# Mutations in a minibinder against a DUF3037 domain-containing protein

The target is a DUF3037 domain-containing protein. Its binding site combines a helical surface, bearing alanines and larger hydrophobic side chains, with loops that present serine, threonine and charged residues. All structures and outcomes here are computed predictions, not assay results.

Target sequence: MSETHIHMAGHVTERHITRTGQGGDRDVFEYALLRVVPRVERGECINAGVVLYCRAQGYVGARTHLDEARLLALDPEADAAGVRAALGAIERHCAGGEQAGQAARDDAGRRFRWLIAPRSTVVQPGPVHTGLTIDPAAETDRLLDLLVR

Starting binder, 94 residues: SLRLRQMMKMFEDLAFLLYLLYNFGEKPFTPEDFDRPFESFVKFVKRKLNIELTEEDKKVLERVKKELRRLVPTGDFMKMKNAVIKIFEEEINQ

A model of the two together, with the target as the first chain:
Amino acid sequence: MSETHIHMAGHVTERHITRTGQGGDRDVFEYALLRVVPRVERGECINAGVVLYCRAQGYVGARTHLDEARLLALDPEADAAGVRAALGAIERHCAGGEQAGQAARDDAGRRFRWLIAPRSTVVQPGPVHTGLTIDPAAETDRLLDLLVR
Amino acid sequence: SLRLRQMMKMFEDLAFLLYLLYNFGEKPFTPEDFDRPFESFVKFVKRKLNIELTEEDKKVLERVKKELRRLVPTGDFMKMKNAVIKIFEEEINQ
């Protein structure tokens, strides 16, 4: 791939780089919110994280943020420390196994599927959504700021 | 039987949470660290299902607790999940 031909807008008004026809620099990603449900019988939740998967880049990652004031407003007896521990473990589960190649991509997909499976524990995934990104790690941060903070 | 099937599904989900906490937790997870999340989850189950535990329920849950504690160090979620299923299905099919 010739990098000098990509940025010459005046000389190349269209991208002429063909990378097997896979949509240039943007790749499909999937994400779900991580929700905290302190009183499952009430069905109330707060958003506390994002799990994101990008198969093309072999990426699976999670970022979490627990607003303890919101949690305690839903349930004054909530175990915030236990919730933080669960959210942290999810982040580390996603961070494990950074390997290049198809094996890394398959492992990332398996880890994502386990995290987005419907659960009835205090931390639950929401529905899966899709989008396009060039940088799945940055997209994970962006979604955290937009939907969780 | 219905309550036992509902409990089975919830304790499969607990197995996943325990798998995460033991294998990816910030600090080493000791046997003493197991009891609190287990008992907290039992309260969660009682609320979700709106039940009180019978003596037979308590026996089943003690078996689940012992097996999950034994299996967590293996790092094998599917072993933990299958152990939960086996215990509950044995009780359901009595």
């Amino acid at each position: 791939m010739s990098e000098t031909h990509i940025h010459m807008a005046g000389h190349v008004t269209e991208r002429h780089i063909t990378r097997t026809g896979q949509g240039g620099d943007r790749d499909v990603f999937e994400y779900a919110l991580l929700r905290v449900v302190p009183r499952v019988e009430r069905g109330e939740c707060i958003n506390a994280g994002v799990v994101l998967y990008c198969r093309a880049q072999g990426y699976v990652g999670a970022r979490t943020h627990l607003d303890e004031a919101r949690l305690l407003a839903l349930d004054p007896e909530a175990d915030a420390a236990g919730v933080r521990a669960a959210l942290g473990a999810i982040e580390r589960h996603c961070a494990g196994g950074e390997q290049a190649g198809q094996a890394a991509r398959d492992d990332a997909g398996r880890r994502f599927r386990w995290l987005i499976a419907p659960r009835s524990t205090v931390v639950q995934p929401g529905p899966v959504h899709t989008g396009l990104t060039i940088d799945p790690a940055a997209e994970t941060d962006r979604l955290l700021d937009l939907l969780v903070r | 039987s219905l309550r036992l099937r509902q409990m089975m599904k919830m304790f499969e989900d607990l197995a996943f949470l325990l798998y995460l906490l033991y294998n990816f937790g910030e600090k080493p997870f000791t046997p003493e660290d197991f009891d609190r999340p287990f008992e907290s989850f039992v309260k969660f189950v009682k609320r979700k299902l709106n039940i009180e535990l019978t003596e037979e329920d308590k026996k089943v849950l003690e078996r689940v607790k012992k097996e999950l504690r034994r299996l967590v160090p293996t790092g094998d979620f599917m072993k933990m999940k299958n152990a939960v299923i086996k215990i509950f299905e044995e009780e359901i099919n009595q």

The binder's first helix lies against target A85, A89, R92, H93, W114 and L115 and reaches the target's R119–T121 loop. Its second helix meets that loop and target V40 and E41. Below, residues belong to the binder unless identified as the target's.

## L14T

L14, in the first helix, only grazes target T121. In simulations of the complex, the L14T variant has less favorable predicted binding than the starting design, which remains the incumbent. T14 makes no lasting contact, D13 loses its salt bridge to target R119, and L17 leaves target T121. Threonine's β-branching suits helices poorly and may disturb these neighbors.

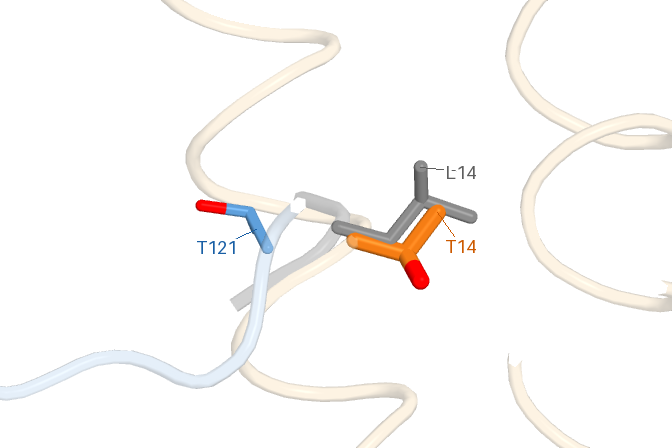
L14T beside target T121, with the old side chain gray, the new one orange and target residues blue. These views use one predicted model apiece and draw its polar contacts as dashes; the text follows the consensus of the predictions, so the two can differ.

## L21N

L21, farther along the first helix, rests against target A85. In the model, L21N appears to compromise binding severely. The contact disappears, as does that of L17 with target T121. A polar amide is probably a poor partner for alanine's methyl group.

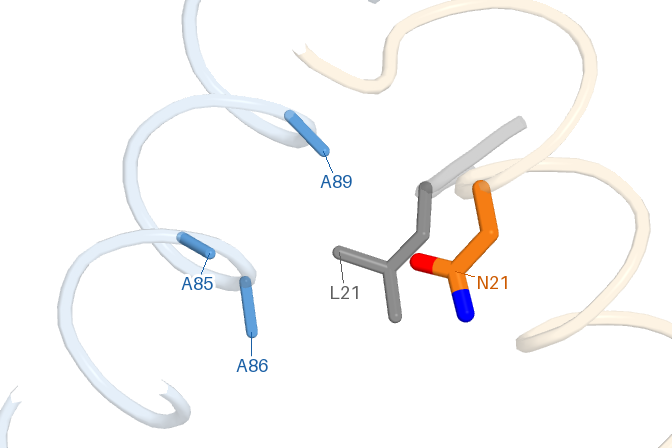
L21N with target A85, A86 and A89.

## R47P

R47, in the second helix, touches target E41 but lies near the similarly charged target R39. With R47P, predicted binding rises, and this variant becomes the incumbent. P47 still touches target E41, now joined by F44 and K48. F44 trades target S120 and T121 for target R39, while M10 eases off target S120. Relief of charge repulsion is a likely cause, though proline may also reshape the helix.

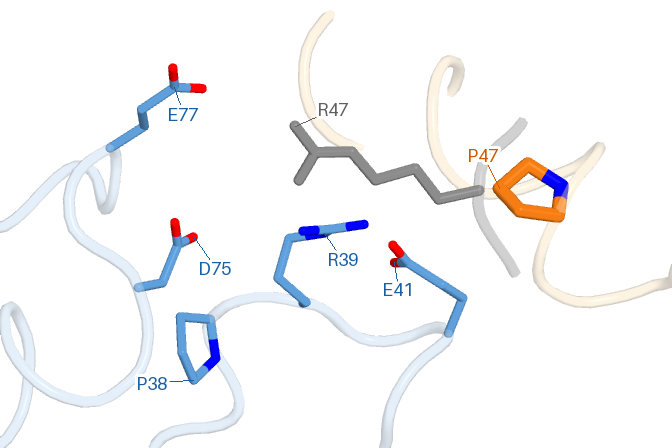
R47P with target P38, R39, E41, D75 and E77.

## S40N

S40, in the second helix, has no persistent target contact. Carrying S40N, the binder is expected to attach about as firmly as the incumbent, so serine stays. N40 brushes target D79 and F24 gains target A100, apparently too little to matter.

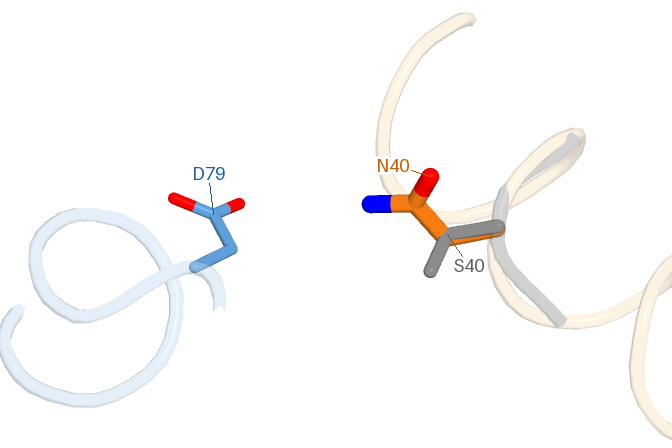
S40N beside target D79.

## L20Y

L20, in the first helix, sits against target H93. L20Y greatly weakens predicted affinity. The variant cannot be placed reliably on the target, so its contacts are unknown. Tyrosine's ring may be too bulky for the space leucine fills.

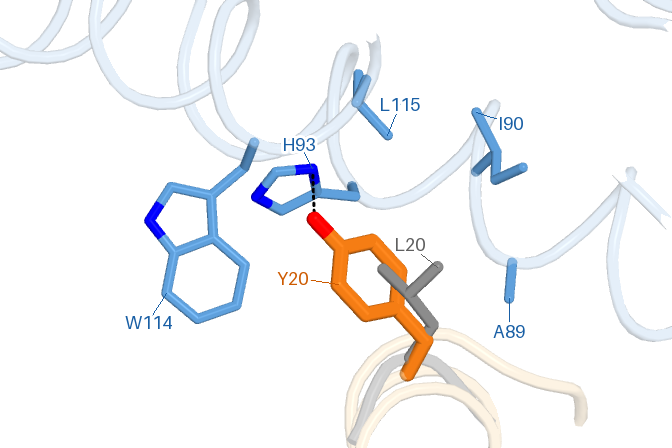
L20Y with target A89, I90, H93, W114 and L115.

## G25Y

G25, in the loop after the first helix, lightly touches target A89 and R92. The G25Y variant is predicted to bind far less favorably than the incumbent. Y25 reaches target A85 and M78 meets target W114, while F44 loses target R39. These contacts do not explain so large a drop; the turn may need backbone angles that glycine adopts easily.

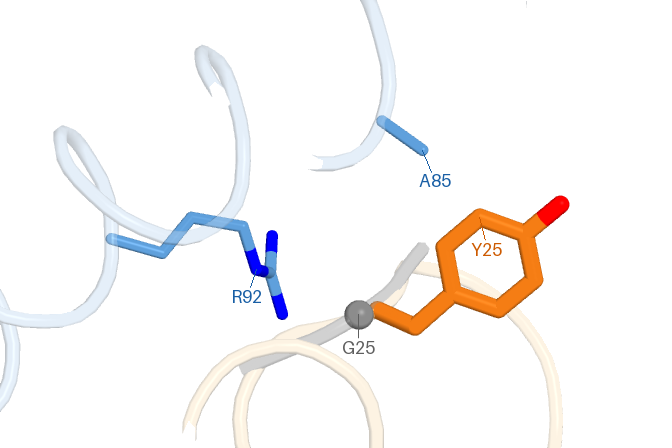
G25Y with target A85 and R92.

## D13T

D13, in the first helix, lies against target R119, forms a salt bridge with it, and hydrogen-bonds to the backbone and side chain of target S120. By the calculation, D13T appears to compromise binding badly. No dependable bound arrangement emerges. Threonine lacks the charge and paired oxygens that probably sustain this network.

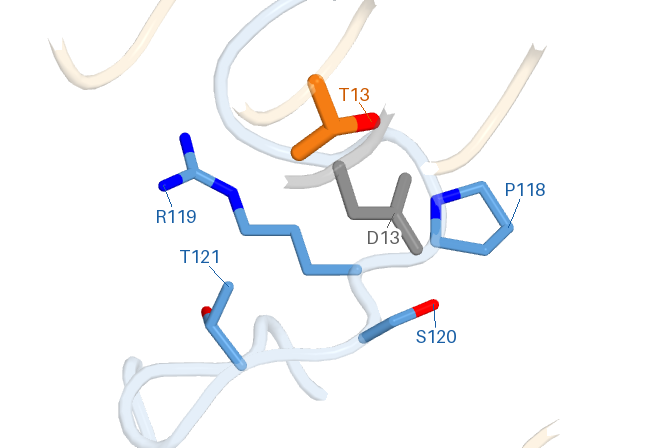
D13T with target P118, R119, S120 and T121.

## L14D

L14 still makes only glancing contact with target T121. With L14D, binding drops sharply, per the model. The binder shifts, D14 finds no steady partner, and D13 loses its salt bridge to target R119 and a hydrogen bond to target S120. Together with L14T, this suggests that leucine's hydrophobic bulk helps position D13.

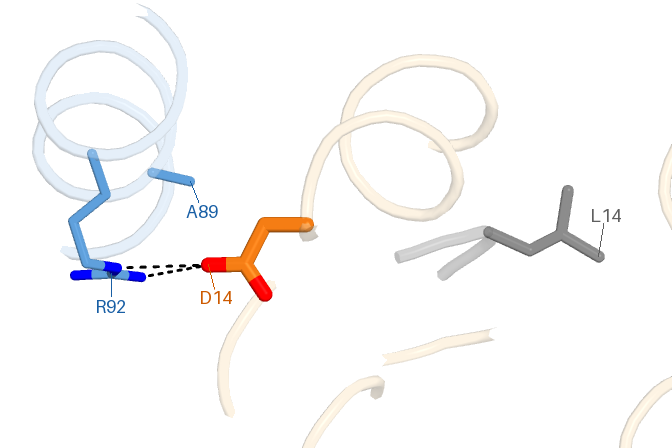
L14D with target A89 and R92, the earlier binder overlaid on the variant's pose.

## E26I

E26, in the loop following the first helix, leans on target R92. Carrying E26I, the binder is predicted to attach much less firmly. Its placement becomes uncertain. A flexible acidic side chain plausibly suits this turn and the nearby arginine better than a branched hydrophobe.

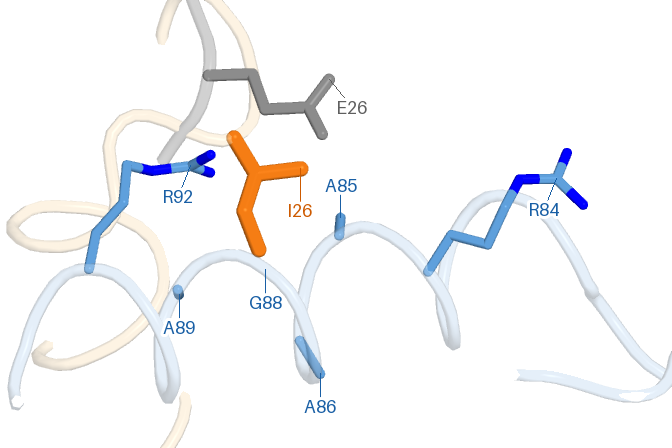
E26I overlaid on the earlier design's pose, with target R84, A85, A86, G88, A89 and R92.

## F41Q

F41, in the second helix, contacts target T121. F41Q improves computed affinity and joins R47P in the incumbent. Q41 hydrogen-bonds to target S120, and Y19 gains contact with target H93. An amide likely matches this hydroxyl-bearing loop better than a phenyl ring does.

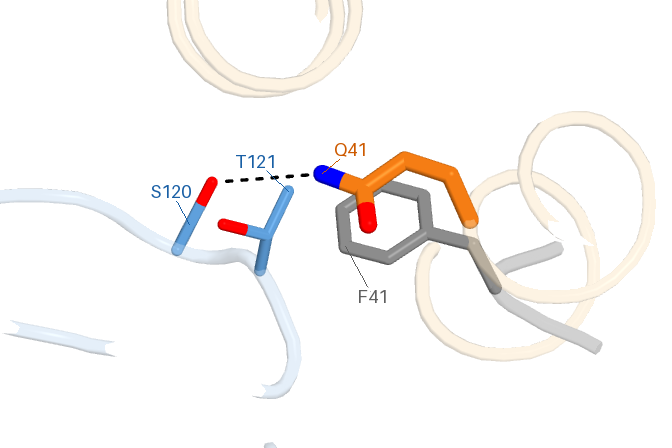
F41Q with target S120 and T121.

## F16M

F16, in the first helix, nestles against target W114, L115 and R119. In simulations, the F16M variant shows less favorable computed binding than the incumbent. M16 keeps those partners and L20 gains target W114. However, the D13 salt bridge, the Q41 hydrogen bond and the contact of Y19 with target H93 all disappear. The rigid ring may hold the surrounding interface in register better than flexible methionine.

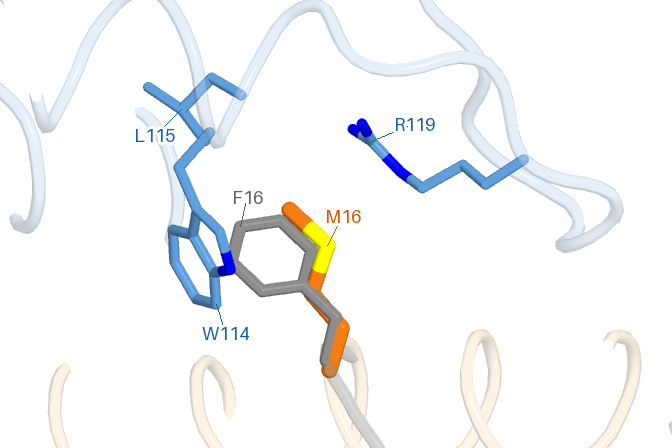
F16M with target W114, L115 and R119.

## F24N

F24, ending the first helix, touches target A89, R92, H93, G97 and A103, and its backbone hydrogen-bonds to target R92. In the model, F24N appears to compromise binding heavily. No trustworthy complex results. Small, polar asparagine presumably cannot replace the ring's broad packing.

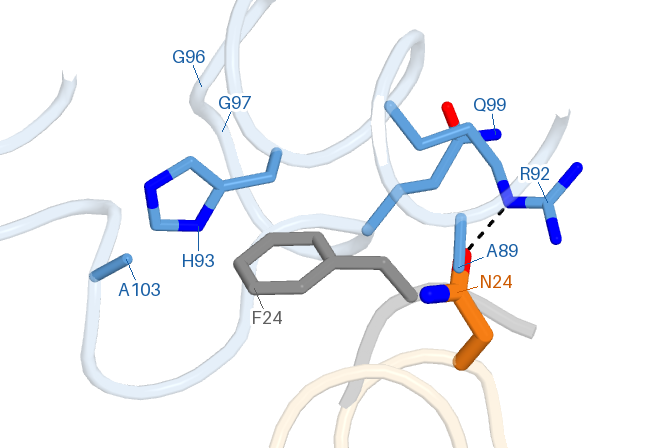
F24N with target A89, R92, H93, G96, G97, Q99 and A103.

## L21F

L21 rests on target A85 in the incumbent. With L21F, modelled binding drops. F21 covers target A85 and A86, and E26 gains a salt bridge to target R92. Meanwhile, D13 loses its salt bridge, F24 leaves target G97 and K48 leaves target E41. Staying hydrophobic seems less costly than the change to asparagine, but the larger ring may displace contacts elsewhere.

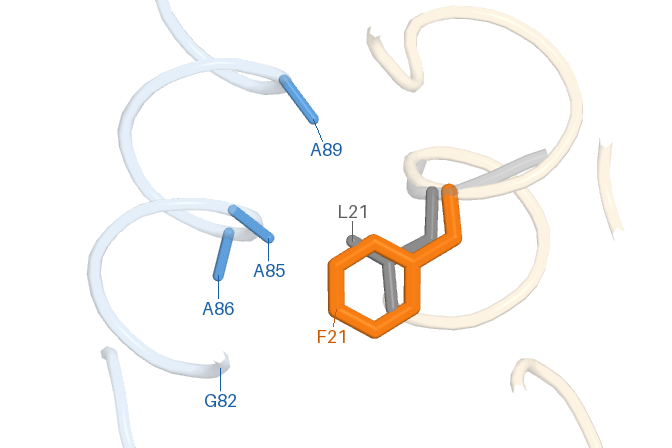
L21F with target G82, A85, A86 and A89.

## Y19F

Y19, in the first helix, lies against target H93 and W114. Carrying Y19F, the binder is expected to attach with about equal firmness, and the incumbent keeps tyrosine. F19 retains only target W114, suggesting that the hydroxyl and the histidine contact contribute little.

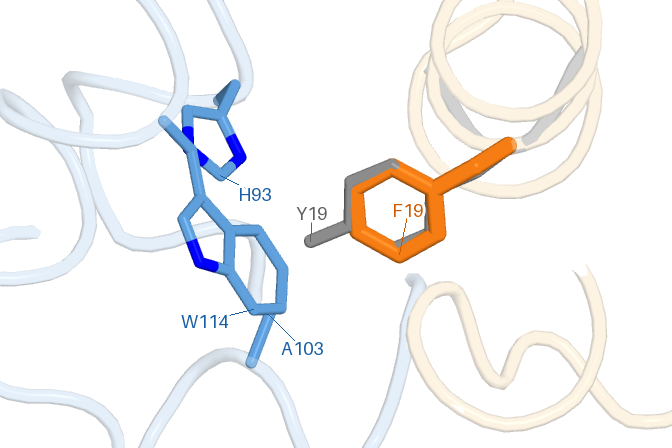
Y19F with target H93, A103 and W114.

## M10H

M10, in the first helix, now just skims target S120. M10H weakens predicted affinity. H10 presses against target S120 and hydrogen-bonds to it, and F44 also reaches that serine. But F44 loses target R39, K48 loses target E41 and F24 loses target G97. The added bond may come at the expense of the wider fit.

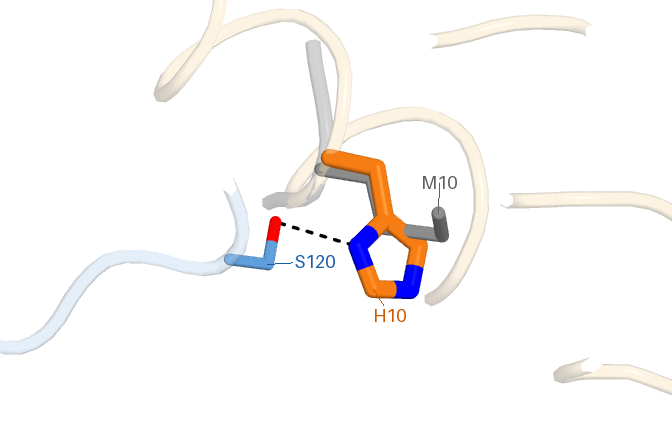
M10H beside target S120.

## L20S

L20 now contacts both target I90 and H93. The L20S variant is predicted to bind far less favorably than the incumbent. The binder has no well-defined position on the target. Serine is probably too small and polar; alongside L20Y, this points to a space suited to a medium-sized hydrophobe.

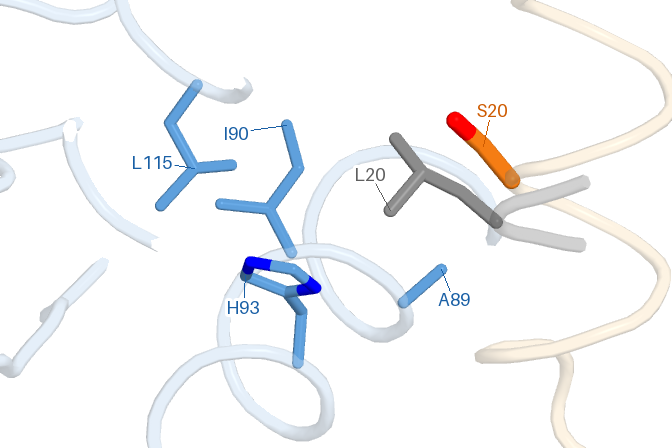
L20S with target A89, I90, H93 and L115.

## The resulting design and the target's preferences

The best design overall carries R47P and F41Q. It is predicted to bind far better than the starting design, with a confidently modelled interface.

Final sequence: SLRLRQMMKMFEDLAFLLYLLYNFGEKPFTPEDFDRPFESQVKFVKPKLNIELTEEDKKVLERVKKELRRLVPTGDFMKMKNAVIKIFEEEINQ

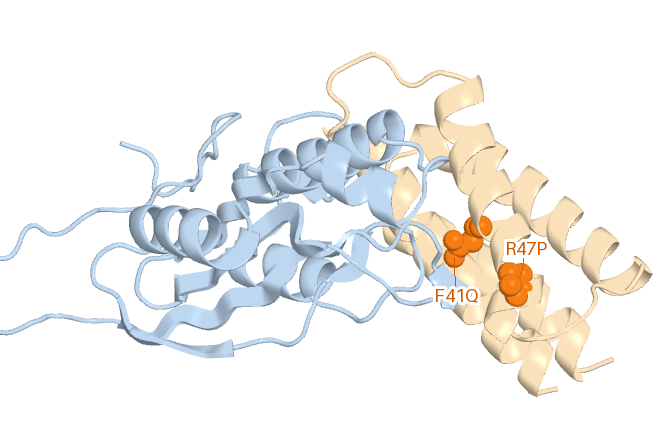
The whole final complex, with the target pale blue, the binder pale orange and the side chains of Q41 and P47 as orange spheres.

The predictions favor a first helix with a closely fitted hydrophobic face. That means an aromatic F16 against target W114, L115 and R119, a leucine at position 20 against target I90 and H93, another at 21 against target A85, and the F24 ring beside target A89, R92 and H93. Position 19 accepts either tyrosine or phenylalanine against target W114.

At the target's R119–T121 loop, they favor polar partners: the D13 carboxylate for target R119 and S120, and the Q41 amide for target S120. Near target R39 and E41, uncharged proline is preferred to arginine at position 47. L14, G25 and E26 seem worth keeping despite their modest contacts, probably because they support the binding geometry, whereas position 40 tolerates serine or asparagine.

The predictions argue against polar replacements at positions 14, 20, 21 and 24, larger rings at 20, 21 and 25, and removal of the D13 carboxylate. They also caution against judging a mutation by its new contacts alone: M10H, L21F and G25Y each add local contact, yet lose contacts elsewhere and lower predicted binding.